# Refining a minibinder against a glyoxalase family protein

The target is a glyoxalase/bleomycin resistance protein/dioxygenase from Pseudomonadota.

Target sequence: MPRLNRIIETALYVDDLDRAQAFYETKLGLKPMLKTRTLFAYDVGGASVLLLFLRGQALLTQSSAKGNIPPHDGSGPLHICFAIDTSELAAWEERLQQHGIDIEGRMSWDRGGNSVYFRDPDGHLLELMTPGIWPNY

Starting binder sequence: GMTEAEREARELAIEAEQAAEQLIHLMMRLYELLEESGDEELEERIEEELEERVEKVEEAFAENDDEKALELAEDAIDYVEREIEELEQ

A model of the two together, with the target as the first chain:
Amino acid sequence: MPRLNRIIETALYVDDLDRAQAFYETKLGLKPMLKTRTLFAYDVGGASVLLLFLRGQALLTQSSAKGNIPPHDGSGPLHICFAIDTSELAAWEERLQQHGIDIEGRMSWDRGGNSVYFRDPDGHLLELMTPGIWPNY
Amino acid sequence: GMTEAEREARELAIEAEQAAEQLIHLMMRLYELLEESGDEELEERIEEELEERVEKVEEAFAENDDEKALELAEDAIDYVEREIEELEQ
Repeated sequence: MPRLNRIIETALYVDDLDRAQAFYETKLGLKPMLKTRTLFAYDVGGASVLLLFLRGQALLTQSSAKGNIPPHDGSGPLHICFAIDTSELAAWEERLQQHGIDIEGRMSWDRGGNSVYFRDPDGHLLELMTPGIWPNY
Repeated sequence: GMTEAEREARELAIEAEQAAEQLIHLMMRLYELLEESGDEELEERIEEELEERVEKVEEAFAENDDEKALELAEDAIDYVEREIEELEQ
């Protein structure tokens, strides 16, 4: 039986890449890998990639001699979660406050994990999660 | 409606974007191999070289020069593939 090992890419769709850059790079501190006119790619923990696509720019199949990429797009709000170390939760809450990002929700999970929830500029729901929530985290 | 010149420009833009996505995928593989190697000096050297190449690709996209963006992205792909091959040996 072939296996799926992990999610390697996650995509969000945004209306304004410069606005998203100011949020994801300056406020969240993500490290850019490559930016084009319609796609900003960020390294997440050396293990996965967050792709920010300019909404509406991938609605047609992108064909070349190397192959094709079928169309994709998204409407929101969407939800993604970043893993963080438990020891860094307080520092993250302070950073969000310093950058004017309101924490919209919090959870204390039965297995000991904690989550904080906030929004990006396009209204996507972001979550920071410490271990102790899922059987595998 | 599209003219021949407009169609050719769109096809070139698509090729440049696909090359950028290919480069992203290869960079992730390279980072994985560098972490597995544990060679911090090699990692620093490769990251510096890659940063210089990525900056050139990004500048070409910012200038709306898709032909240059494609060429530079393909050069970066070749570089990353060589480093991957050396690390997989």

All structures and binding effects described here are computed predictions, not measurements.

## 1. E32L and F61K

Against the starting design, our initial reference, E32L with F61K is expected to hurt binding badly. In the reference, binder Glu32 in helix 1 only grazes target Arg6. Binder Phe61 in helix 2 rests on target Thr36 and makes a backbone hydrogen bond to Arg37. The variant has no reliable placement, so its contacts are unknown. Lysine would replace an aromatic surface with a positive charge near that arginine, a plausible liability, though Leu32 may contribute too.

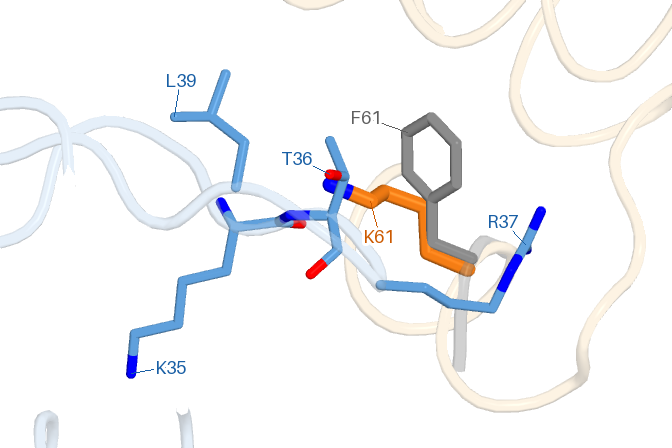
F61K, with the variant laid onto the reference pose near target Thr36 and Arg37, shows the old side chain in gray, the new in orange and target residues in blue. These views use one predicted model apiece and draw its polar contacts as dashes; the text follows the consensus of the predictions, so the two can differ.

## 2. Q18F and M28W

A large loss of binding is expected from Q18F and M28W, both in helix 1. Binder Gln18 hydrogen-bonds to target Ser64 and the Gln62 backbone and touches Ile69, while binder Met28 lies along the target strand at Ala47, Ser48 and Val49. With the aromatics, the complex becomes uncertain. These sites may accommodate flexible chains more easily than rigid rings.

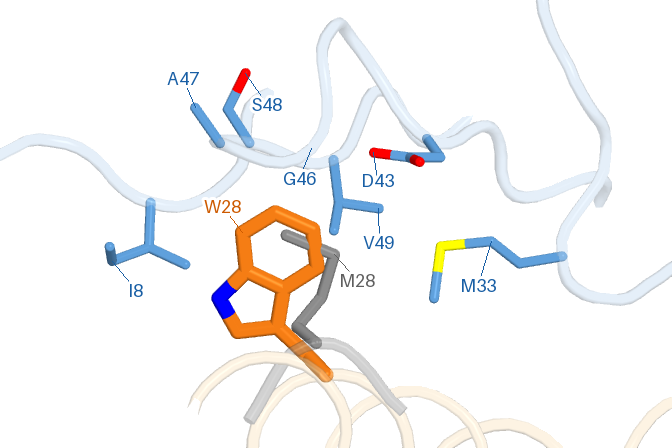
M28W is shown beside target Ala47, Ser48 and Val49.

## 3. A20S and M27R

Pairing A20S with M27R is expected to hurt. In helix 1, binder Ala20 just brushes target Leu34 and Thr36, and binder Met27 leans on target Met33. The model cannot place the variant with confidence. Both changes add polarity next to a hydrophobic strand, and arginine in particular seems a poor partner for methionine.

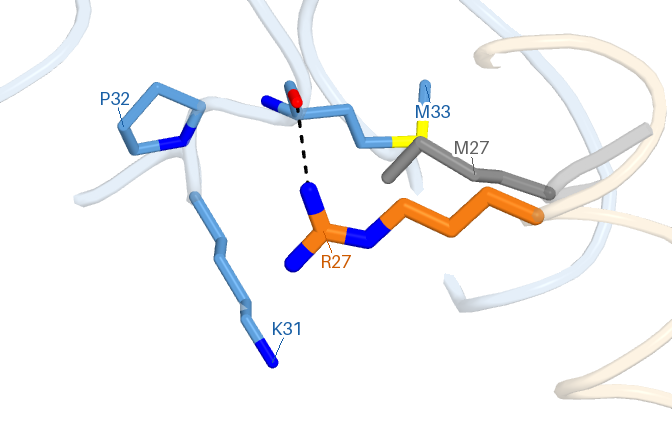
M27R is shown near target Lys31, Pro32 and Met33.

## 4. E17L and D66V

E17L together with D66V is expected to hurt severely. Binder Glu17 in helix 1 touches and hydrogen-bonds to target Thr36, and binder Asp66 in helix 3 forms a salt bridge with target Arg37. Neither leucine nor valine can supply those polar interactions. Stripping both acids from this loop probably explains why no dependable pose emerges.

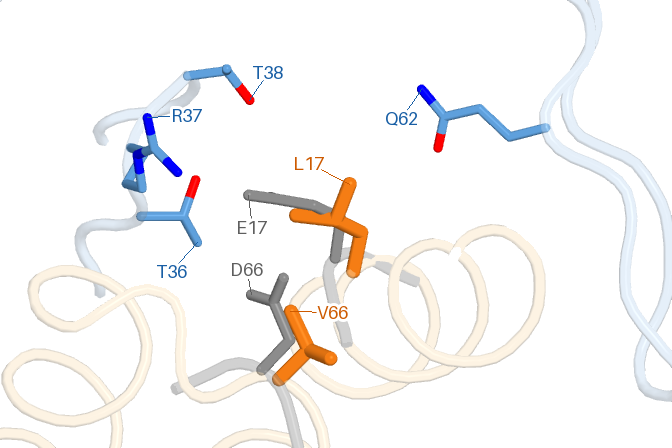
E17L and D66V are shown around target Thr36, Arg37 and Thr38.

## 5. A20K and I24T

With A20K and I24T, the expected damage is again large. Binder Ile24 in helix 1 sits in a hydrophobic patch formed by target Met33, Leu34, Ala41 and Val49. Threonine would offer it less surface and a hydroxyl, while Lys20 would bring a long, charged chain next to target Leu34. Either could account for the variant's uncertain placement.

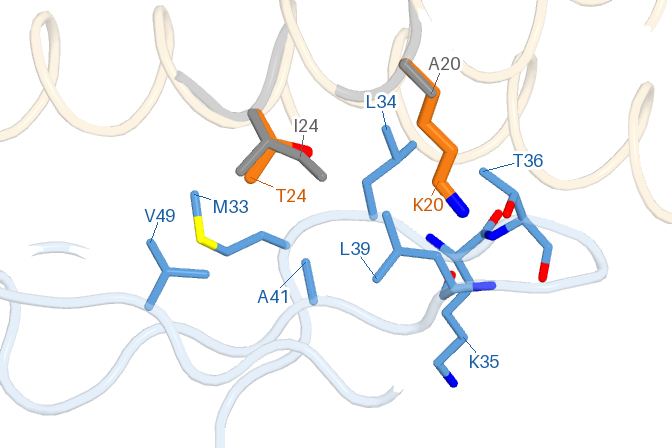
I24T and A20K are shown with the variant laid onto the reference pose, near target Met33, Leu34, Ala41 and Val49.

## 6. H25R and M28K

The helix 1 changes H25R and M28K are expected to help. Binder His25 hydrogen-bonds to target Glu9, whereas Arg25 makes a salt bridge with it. Binder Lys28 keeps methionine's contacts with target Ala47, Ser48 and Val49, and adds a salt bridge to Asp43 and a hydrogen bond to the Gly46 backbone. Lysine seems to suit the site because its hydrocarbon stem covers the strand while its tip reaches polar partners. The two changes share the credit, and this variant becomes the reference.

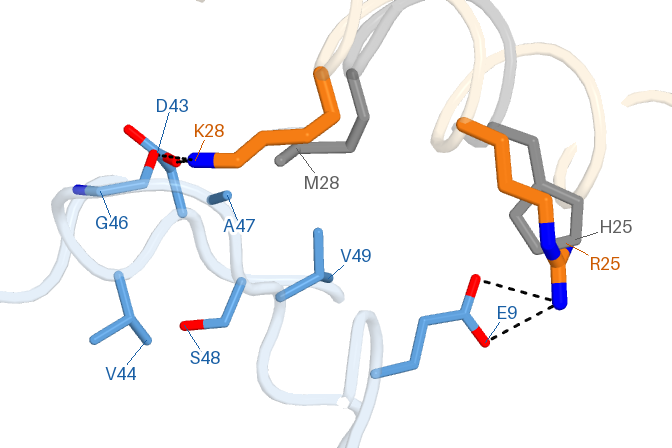
M28K and H25R are shown with target Glu9, Asp43 and Gly46 to Val49.

## 7. Q18E and D66P

Introducing Q18E and D66P is expected to hurt a great deal, and the binder's position becomes unclear. Glutamate has the shape of binder Gln18 but cannot donate hydrogen bonds, which may matter beside target Gln62 and Ser64. Proline gives up the salt bridge from binder Asp66 to target Arg37 and also constrains the backbone in helix 3.

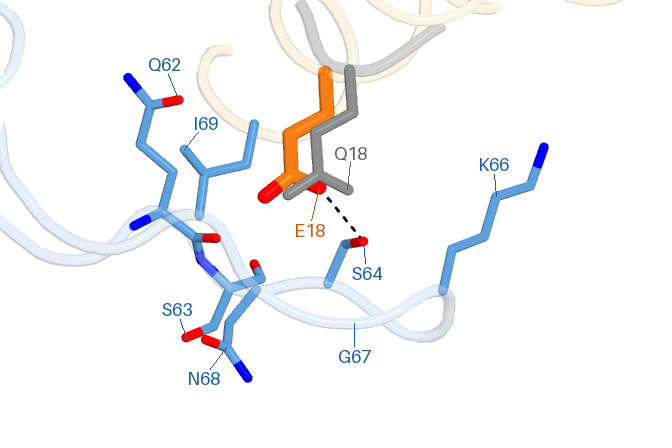
Q18E is shown beside target Gln62, Ser64 and Ile69.

## 8. R25W and F61N

Binding is expected to suffer heavily from R25W with F61N. Tryptophan cannot reproduce binder Arg25's salt bridge to target Glu9, and asparagine offers target Thr36 much less surface than binder Phe61 does. No trustworthy complex results. Both replacements of Phe61 so far accompany large losses, although each has a second change alongside it.

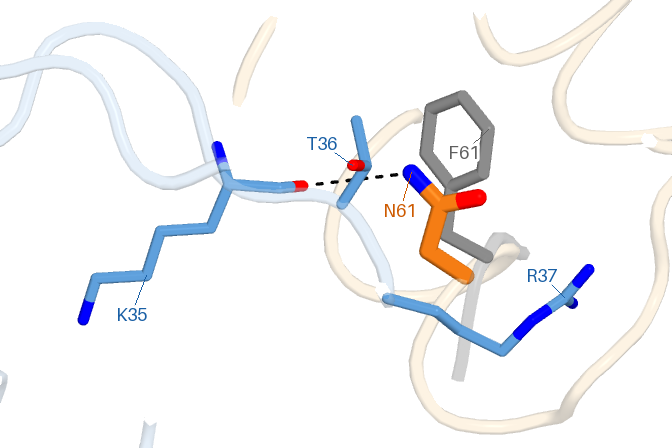
F61N is shown next to target Lys35, Thr36 and Arg37.

## 9. Q18S and L23I

Q18S plus L23I is expected to hurt. Binder Ser18 still touches target Gln62 but loses glutamine's hydrogen bonds and its contact with Ile69, presumably for lack of reach. Binder Ile23, also in helix 1, gives up leucine's glancing contact with target Leu34.

Other contacts shift too. Binder Glu17 picks up target Thr38 and the Arg37 backbone, and binder Glu21 reaches target Ile69. However, binder Tyr31, Glu47 and Val57 lose their partners, target Met33, Lys31 and Leu34 respectively. The gains apparently do not cover the losses.

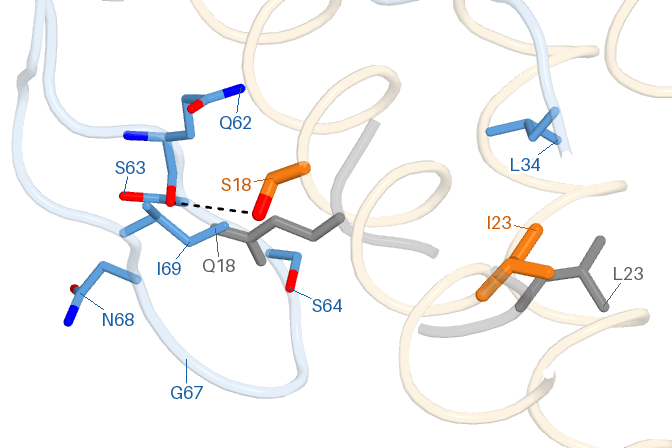
Q18S and L23I are shown with target Leu34, Gln62, Ser64 and Ile69.

## 10. Q18M and Q22E

Combining Q18M and Q22E is expected to help. Binder Met18 trades glutamine's hydrogen bonds for broader contact across target Gln62, Ser63, Ser64, Asn68 and Ile69. Those bonds therefore look dispensable if a long, pliable chain covers the surface. One helical turn away, binder Gln22 has no lasting partner, but Glu22 forms a salt bridge with target Lys66. Either change could drive the gain, and both enter the reference.

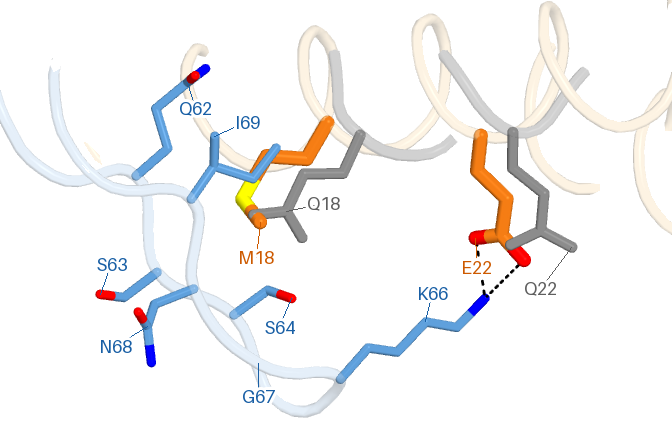
Q18M and Q22E are shown against target Gln62 to Ser64 and Lys66 to Ile69.

## 11. A20L and M27A

For A20L with M27A, the expected effect is a steep drop in binding, with no convincing placement. Leucine adds bulk where binder Ala20 just meets target Leu34 and Thr36, and alanine is probably too short to replace binder Met27 against target Met33. Crowding at one site and a gap at the other would explain why even nonpolar replacements fare poorly.

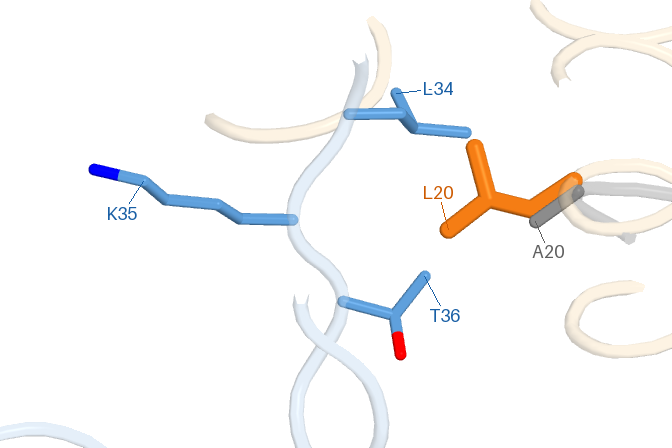
A20L is shown with the variant laid onto the reference pose, beside target Leu34, Lys35 and Thr36.

## 12. A20F and E58Q

A20F and E58Q are expected to hurt substantially, leaving the pose unresolved. Binder Glu58 in helix 2 lies against target Leu34 and Lys35 and hydrogen-bonds to the Lys35 backbone. Glutamine could do similar work but lacks the charge. Phenylalanine is the more drastic change, and since lysine and leucine at binder position 20 also accompany large losses, I suspect there is little room there.

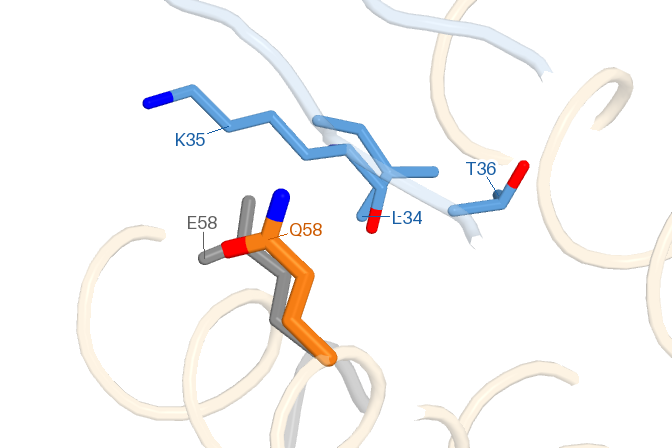
E58Q is shown with the variant laid onto the reference pose, near target Leu34, Lys35 and Thr36.

## 13. M18Q and K28M

Restoring the starting residues with M18Q and K28M is expected to hurt considerably. Binder Gln18 regains its hydrogen bonds but covers less of the target than methionine. In this reference, binder Lys28 touches target Ile8 and Ala47 to Val49 and hydrogen-bonds to the Gly46 and Ala47 backbone, despite lying near the like charge of Arg6. Met28 keeps the strand and touches target Met33, but loses Ile8 and those bonds. A salt bridge from binder Glu32 to target Arg6 also disappears.

Binder Arg25 and Glu22 are still present, so Met18, Lys28 or both appear to make a real contribution to the predicted gains.

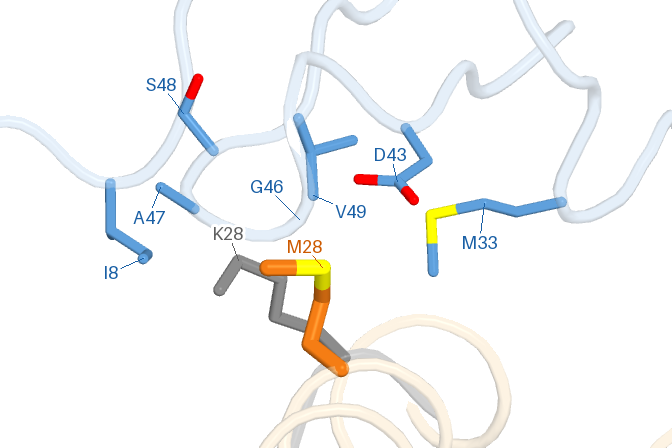
K28M is shown among target Ile8, Met33, Asp43 and Gly46 to Val49.

## 14. A20S and D66N

The conservative pair A20S and D66N is expected to hurt. Binder Ser20 brushes target Leu34 and Thr36 much as alanine does, whereas binder Asn66 loses the salt bridge and only skims target Arg37. That makes the missing charge the likelier cause. Still, Ser20 also appears in the unfavorable variant 3 and may carry its own cost.

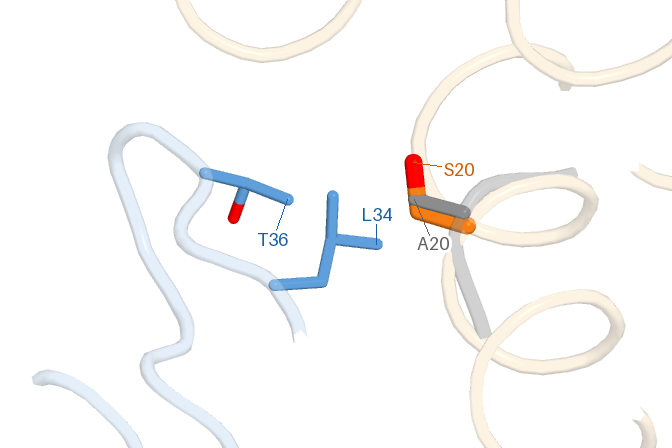
A20S is shown next to target Leu34 and Thr36.

## 15. E11Q and E47L

E11Q with E47L is expected to help. Binder Glu11 in helix 1 has no persistent target contact, but Gln11 hydrogen-bonds to the backbone of target Ser63, perhaps because its amide can act as a donor. In helix 2, binder Glu47 only grazes target Lys31 in this reference, and Leu47 has no stable partner, so the contacts reveal no benefit from that change. Binder Tyr31 also gains contact with target Asp43. Both changes carry forward as the reference.

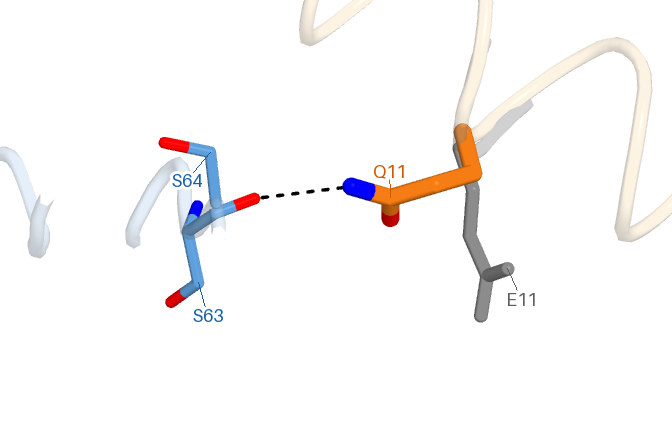
E11Q is shown near target Ser63 and Ser64.

## 16. E21L and I24V

E21L and I24V are expected to leave binding about the same. In helix 1, binder Glu21 rests on target Leu39, while Leu21 makes only light contact with Leu39, Leu51 and Ile69. Binder Val24 preserves isoleucine's contacts with target Met33, Leu34 and Ala41. Valine is about the size of the threonine in variant 5, hinting that nonpolar character matters here, though the accompanying changes differ. The reference stays as it is.

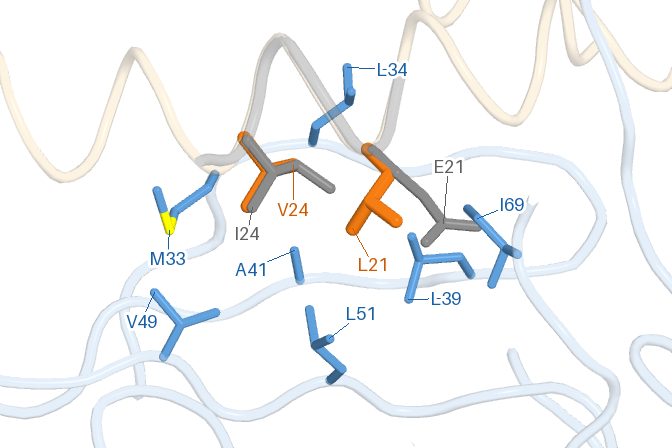
I24V and E21L are shown with target Met33, Leu34, Leu39, Ala41, Leu51 and Ile69.

## What this target wants from a binder

The best design is variant 15, carrying E11Q, Q18M, Q22E, H25R, M28K and E47L. It is predicted to bind far better than the start, with a confidently modelled interface.

Final binder sequence: GMTEAEREARQLAIEAEMAAEELIRLMKRLYELLEESGDEELEERILEELEERVEKVEEAFAENDDEKALELAEDAIDYVEREIEELEQ

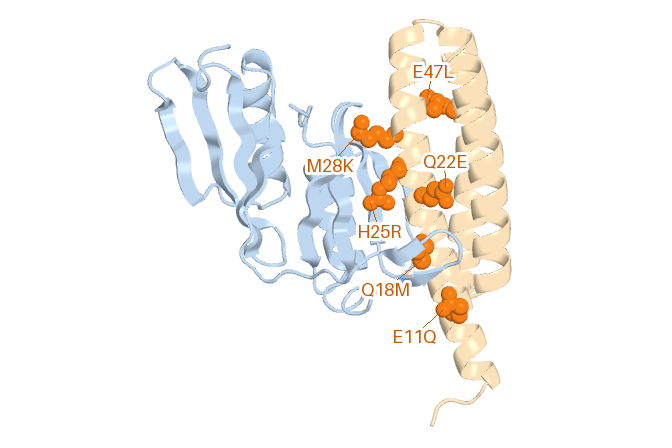
The final complex shows the target in pale blue and the binder in pale orange, with side chains that differ from the start as orange spheres.

Because the changes come in pairs, preferences at single positions are inferences. The predictions favor a nonpolar center on binder helix 1, with isoleucine or valine at 24 and Met27 against the target's Met33 and Leu34 patch, and a small alanine at 20. From helix 2, binder Val57, Glu58 and Phe61 cover target Leu34 to Thr36.

Long, flexible chains are favored at binder positions 18 and 28: methionine across target Gln62 to Ser64 and Ile69, and lysine along target Ala47 to Val49. The lysine's polar contacts vary between models, and only its strand contact remains in the final one.

Around this center, the predictions favor matched charges: binder Glu22 with target Lys66, Arg25 with Glu9, Glu32 with Arg6, and Asp66 with Arg37. Binder Gln11 adds a hydrogen bond to the target's Ser63 backbone, and binder Glu17 bonds to target Thr36 and Thr38. The predictions argue against bulk at binder position 20, aromatic rings at 18, 25 or 28, a short or acidic residue at 18, polar replacements at 24, 27 or 61, a shortened chain at 27, and removing the acid at 66.